Recognition of dihydroneopterin triphosphate diphosphatase by a nanobody

A surface that mixes hydrophobic side chains, charged groups and loop backbone poses a problem of compromise: a binder must cover the nonpolar parts without stripping water from polar groups it cannot pair. Here the surface belongs to dihydroneopterin triphosphate diphosphatase, and the binder is a nanobody (VHH). All structures and binding effects below are inferred by computation, not measured.

Target sequence: MSTEPRVGTALIITKNNRVLLMKRKSPHGEGTWSTPGGHLDFGESPEDCAVREAREEVGVQASDVKFRAITNDIFASTGKHYLTIWMETIRFSGEPTINALDEVAAIGWFDWSELPQPLFLPFQNLLAGKCYPLSKEP

Starting nanobody: EVQLVESGGGLVQAGGSLRLSCVASGIGFFLLSMAWYRQPPGNERDWVATINIQSSELADSVKGRFTVSRDNAKNTLYLQMNSLEPEDTATYYCWDDSRQIWGQGTLVTVSS

Residues are numbered sequentially along each chain, not by an antibody scheme. Each variant is made from the best design so far, called the baseline, and compared with it. The starting nanobody cannot be placed on the target with confidence.

1. The verdict on D97Y, in CDR3, is improved predicted binding. The aspartate has no reliable placement for comparison, but the tyrosine rests against target S135 and hydrogen-bonds to its backbone. A neutral ring with a polar tip probably suits this loop better than a carboxylate, which is costly to desolvate. The change is kept.

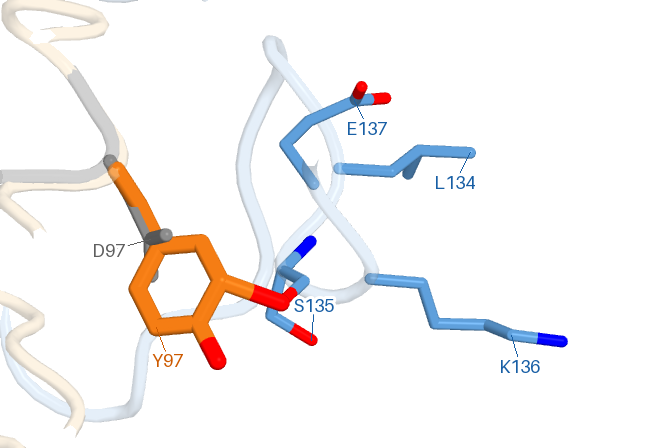
D97Y beside target S135 and its neighbours, with the old side chain gray, the new one orange and target residues blue. These views use one predicted model apiece and draw its polar contacts as dashes; the text goes by what most predictions agree on, which may be fewer bonds.

2. When introduced into CDR3, S98T greatly improves predicted binding. Serine touches target R68 and hydrogen-bonds to it; threonine does both and also reaches target A69. Its extra methyl group plausibly fills a small space without sacrificing the hydroxyl. T98 joins the baseline.

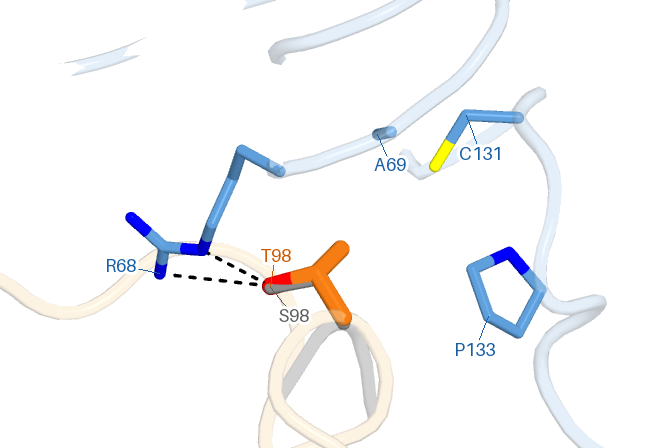
S98T with target R68, A69, C131 and P133.

3. With L32E/S33H in CDR1, the binder is predicted to fall far below the baseline. Binder L32 lies against target R68 and L126, while binder S33 only grazes target G129 and S135. After the changes, no dependable complex emerges. Charge in a hydrophobic contact is a possible cause, but the two effects cannot be separated. Both changes are dropped.

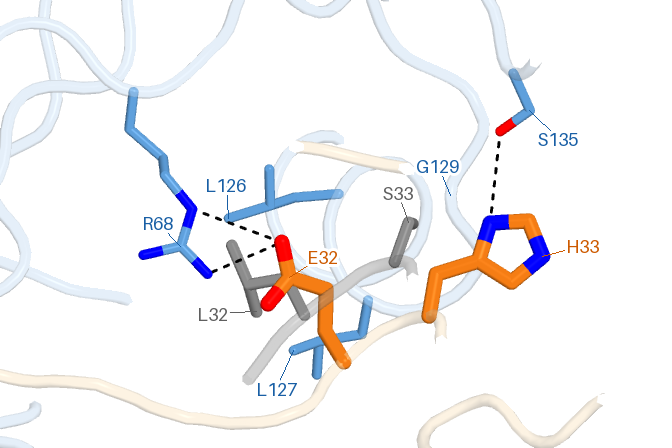
L32E/S33H with target R68, L126, L127, G129 and S135.

4. For L32R/Y97N, the computed verdict is sharply reduced binding. The variant gives up the leucine that meets target R68 and L126 and the ring that meets target S135, and its placement becomes uncertain. Either loss of packing could be responsible, and the baseline stands.

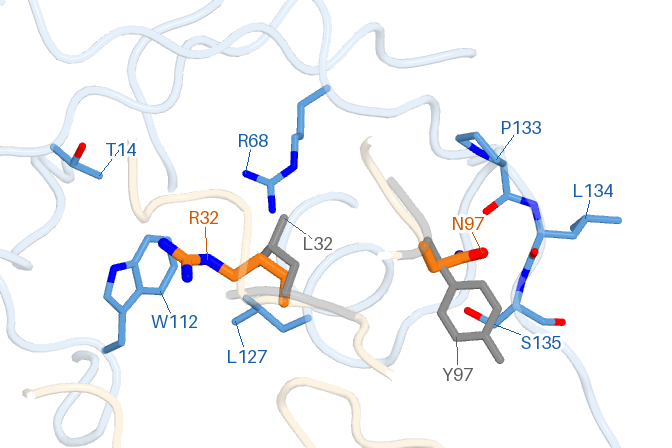
L32R/Y97N laid onto the earlier design's pose, near target R68, W112, L127 and S135.

5. Introduced into CDR2, I53V has essentially no effect on predicted binding. Both residues contact target L127 and share a backbone-to-backbone hydrogen bond with it. The additional carbon of isoleucine seems dispensable here, but with nothing gained, I53 stays.

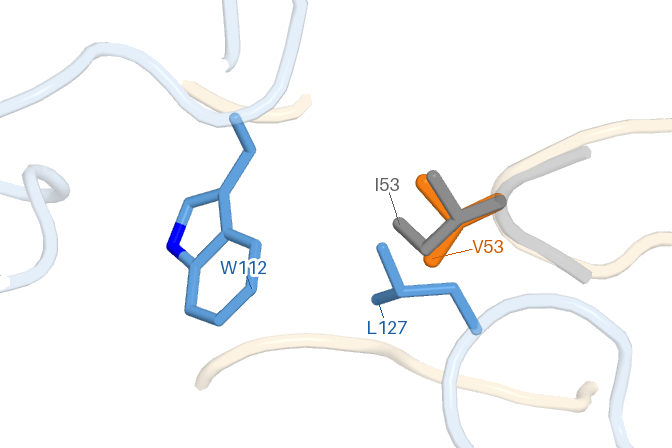
I53V with target W112 and L127.

6. Assessed alone, L32K leaves the binder far behind the baseline in modelled binding. Leucine's packing against target R68 and L126 gives way to a complex with no reliable arrangement. This single change suggests that the position needs a nonpolar side chain, a reading that also fits the glutamate and arginine variants. L32 is retained.

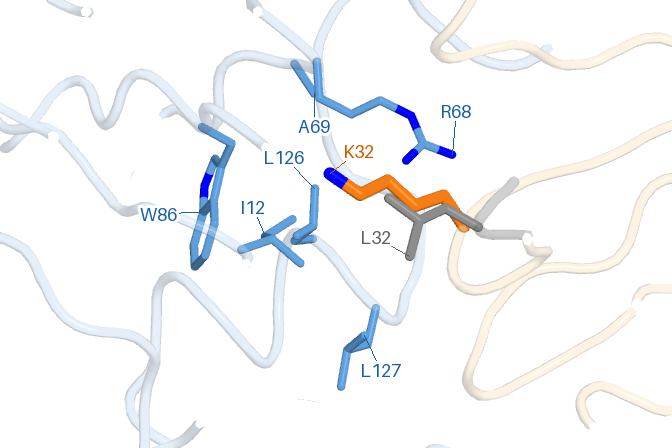
L32K superimposed on the earlier design's pose, near target R68, L126 and L127.

7. The verdict on I27Y, in CDR1, is roughly unchanged predicted binding. Isoleucine and tyrosine each lean on target I90, and the ring and hydroxyl find no new partner. The contact appears tolerant of shape, and the baseline keeps I27.

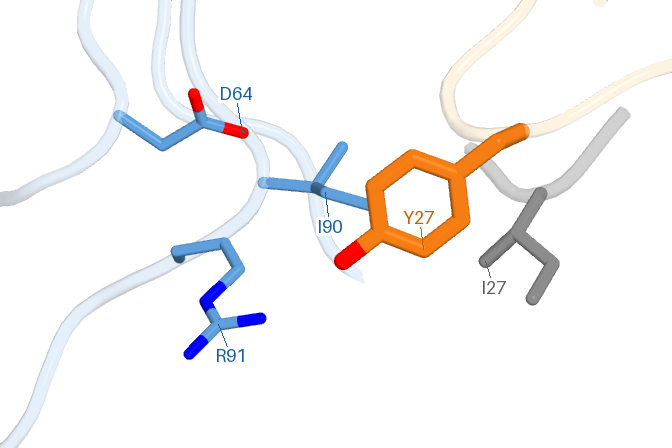
I27Y with target D64, I90 and R91.

8. When introduced together, F30Y/T98Q impair predicted binding. Binder F30 nestles against target I12, T14, R68 and W112, with a backbone hydrogen bond to R68; tyrosine keeps this packing and hydrogen-bonds to target R68 and E88. At binder position 98, glutamine leaves target R68 and A69 for C131 and P133, bonding to the proline's backbone. The backbone of binder N72 also gains a bond to target N17. Losing threonine's fit may outweigh these additions, although neither change is isolated. Both are discarded.

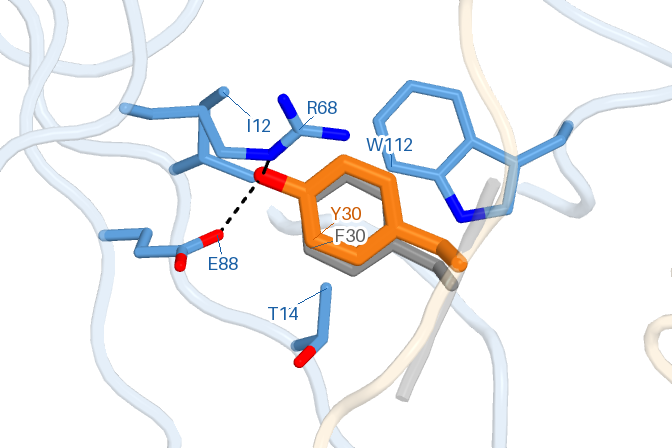
F30Y with target I12, T14, R68, E88 and W112.

9. Carrying E57L in CDR2, the binder is expected to perform like the baseline. Glutamate merely brushes target E137, whereas leucine packs against target E137 and P138. Hydrogen bonds appear from binder T50 to the backbone of target K136 and from the binder's N72 backbone to target N17, while binder F30 loses target T14. The new contacts bring no net advantage, so E57 remains.

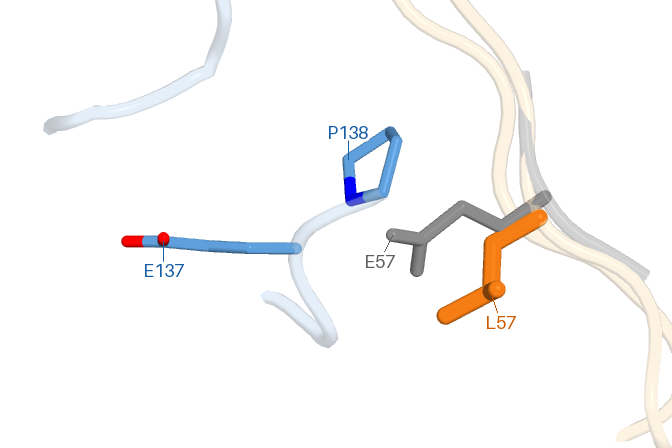
E57L with target E137 and P138.

10. The prediction for R99E, in CDR3, is greatly reduced binding. Binder R99 presses against target R68, despite their like charges, and forms a salt bridge with target E88. With glutamate, the nanobody no longer docks convincingly. Reversing the charge might relieve one repulsion, but it probably creates another with target E88 and sacrifices arginine's long packing surface. R99 stays.

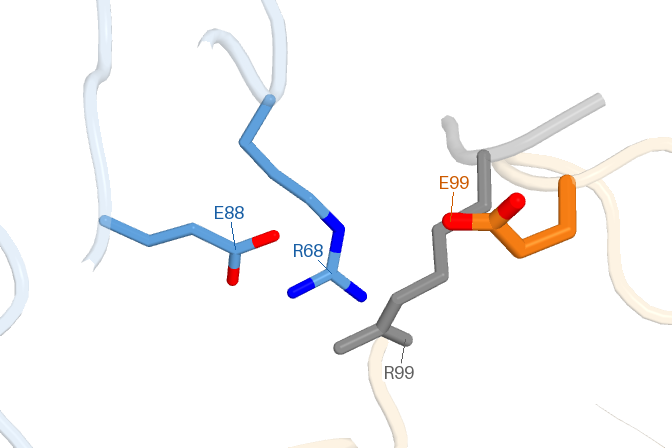
R99E with target R68 and E88.

11. Introduced into CDR1, F29S/F30L greatly improve predicted binding. Binder F29 only skims target N17, and serine makes no lasting contact. Binder L30 keeps the backbone bond to target R68 and the contact with W112, but gives up packing against target I12, T14 and R68; binder I53 now reaches W112 as well. These contacts do not readily explain so large a gain, and neither change can be credited alone. Both enter the baseline.

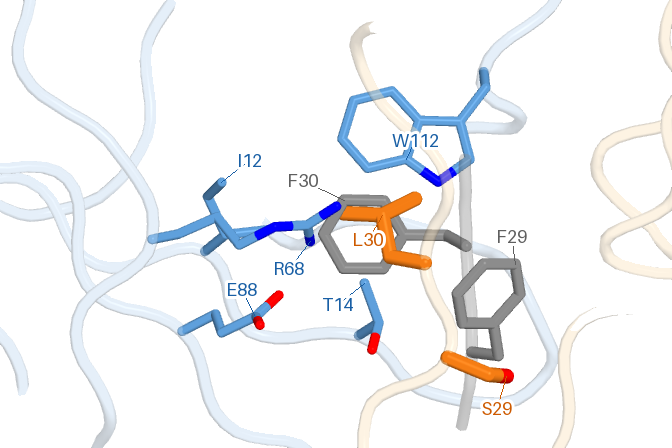
F29S/F30L with target I12, T14, R68, E88 and W112.

12. With T98K, the binder is predicted to underperform the baseline by a wide margin. Threonine hydrogen-bonds to target R68, whereas the lysine variant cannot be positioned with confidence. A long cation is probably ill suited beside that arginine in both size and charge. The change is rejected.

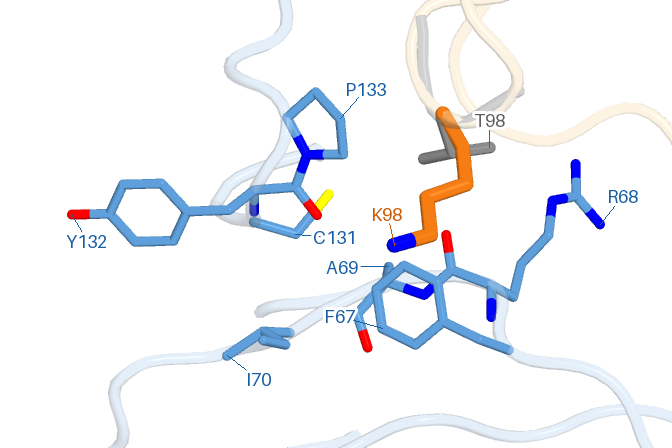
T98K laid onto the earlier design's pose, near target R68, A69, C131 and P133.

13. The verdict on L30R is much weaker predicted binding. The backbone hydrogen bond to target R68 survives, but leucine's contact with target W112 disappears. The likely costs are lost nonpolar packing and a positive charge brought near R68. The baseline keeps L30.

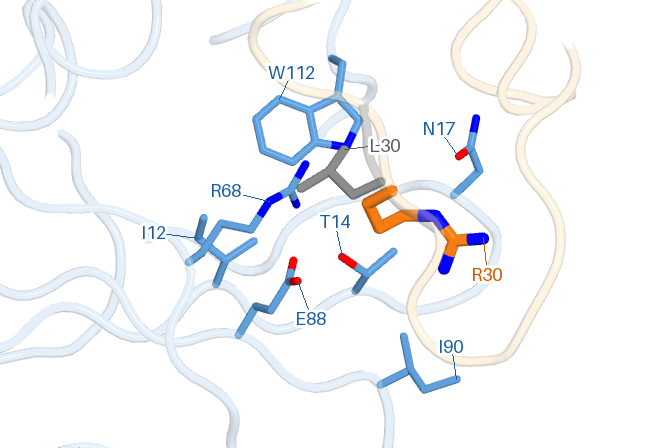
L30R with target I12, T14, R68, E88 and W112.

14. When introduced into CDR2, N52E impairs modelled binding. Asparagine touches target A128 and hydrogen-bonds to its backbone; glutamate touches target A128 and G129 but lacks the bond. An amide can donate a hydrogen bond and a carboxylate cannot, which may explain the difference. N52 is retained.

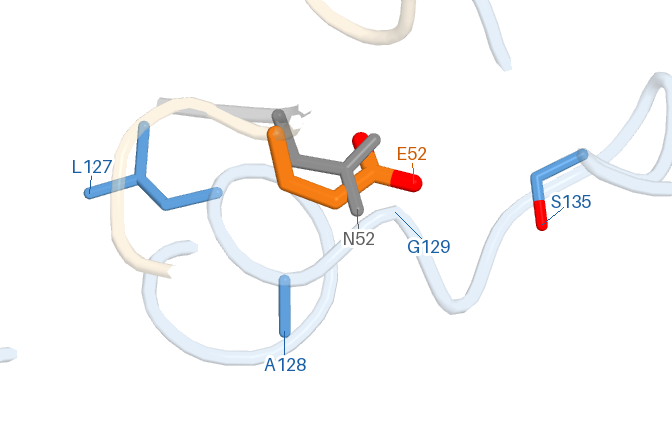
N52E with target L127, A128, G129 and S135.

15. Assessed with I53F/E57Q, the binder trails the baseline in predicted binding. Phenylalanine still meets target W112 but loses isoleucine's packing and backbone bond with target L127, and binder N52 no longer packs against target A128. Binder Q57 reaches target P138, where glutamate has no steady partner; binder Y37 gains target E137, and binder Y97 touches P138 and bonds to its backbone. The bulky ring may dislodge CDR2, though the pairing leaves this uncertain. Neither change is kept.

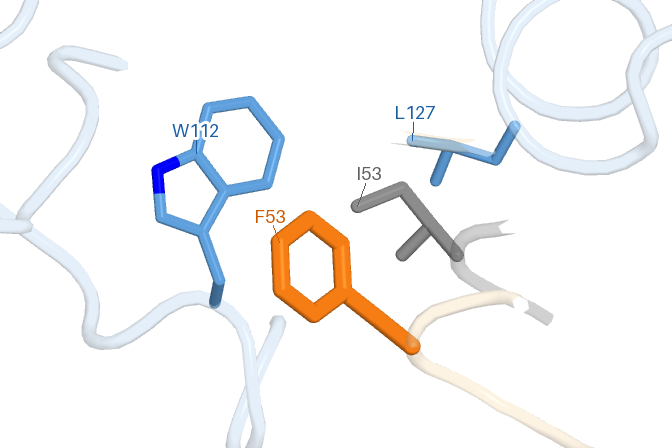
I53F with target W112 and L127.

16. The computed verdict on I27L/L30Y/T98S is improved binding. Binder L27 preserves the contact with target I90, and binder S98 the hydrogen bond to target R68. Where leucine packs only against target W112, binder Y30 also covers I12, T14 and R68, and hydrogen-bonds to target R68 and E88. Binder L32 trades target R68 for L127, binder Y97 gains target G129 and a bond to the P138 backbone, and binder R99 loses its salt bridge. Tyrosine is a tempting explanation, but it is not isolated and also occurs in variant 8, so its value may depend on its neighbours. All three changes are kept.

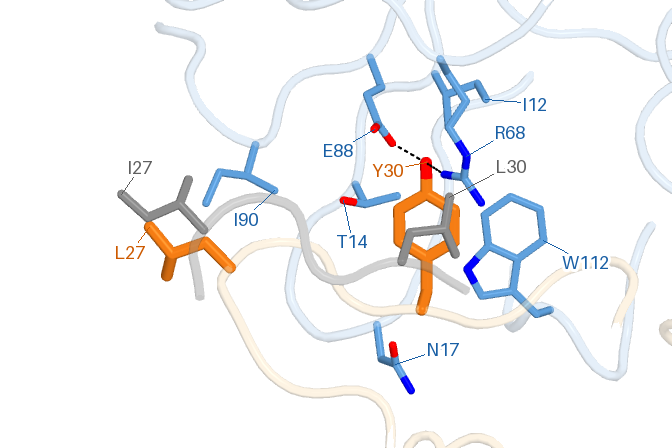
I27L/L30Y with target I12, T14, R68, E88, I90 and W112.

The best design overall is variant 16, which differs from the start by I27L/F29S/F30Y/D97Y, position 98 having returned to serine. Its predicted binding is far better than that of the starting nanobody, and its interface is modelled with confidence.

Final nanobody: EVQLVESGGGLVQAGGSLRLSCVASGLGSYLLSMAWYRQPPGNERDWVATINIQSSELADSVKGRFTVSRDNAKNTLYLQMNSLEPEDTATYYCWDYSRQIWGQGTLVTVSS

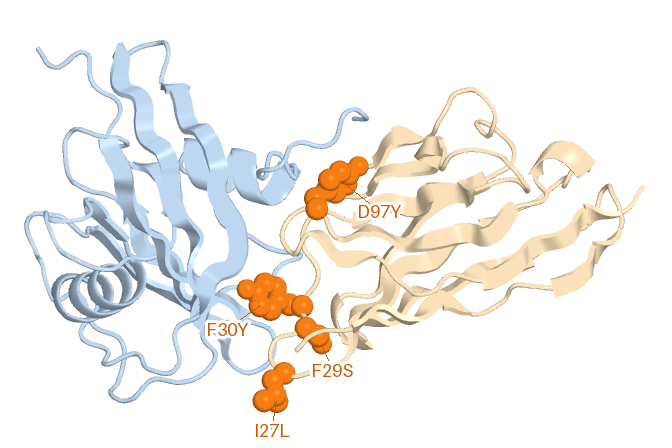
The final complex, with the target pale blue, the binder pale orange and side chains that differ from the start as orange spheres.

The predictions favor a binder that covers the nonpolar surface around target W112, L126 and L127 while offering neutral hydrogen-bond partners to target R68. In CDR1, this means leucine at position 32 and an uncharged packing residue, tyrosine or leucine, at 30, both of which fare well alongside serine at 29. In CDR2, asparagine at 52 suits target A128, and position 53 accepts isoleucine or valine. CDR3 favors tyrosine at 97 against the target's S135 loop and a small hydroxyl residue at 98, with threonine preferred in the only direct comparison. Arginine is favored over glutamate at 99, even though the final design does without its salt bridge.

Binder positions 27 and 57 appear more permissive. The changes to avoid are charge at 32, arginine at 30, lysine at 98 and glutamate at 52 or 99; glutamine at 98 and phenylalanine at 53 are suspect, but appear only in pairs. Additional contacts with the target's terminal E137 and P138 do not by themselves ensure better predicted binding.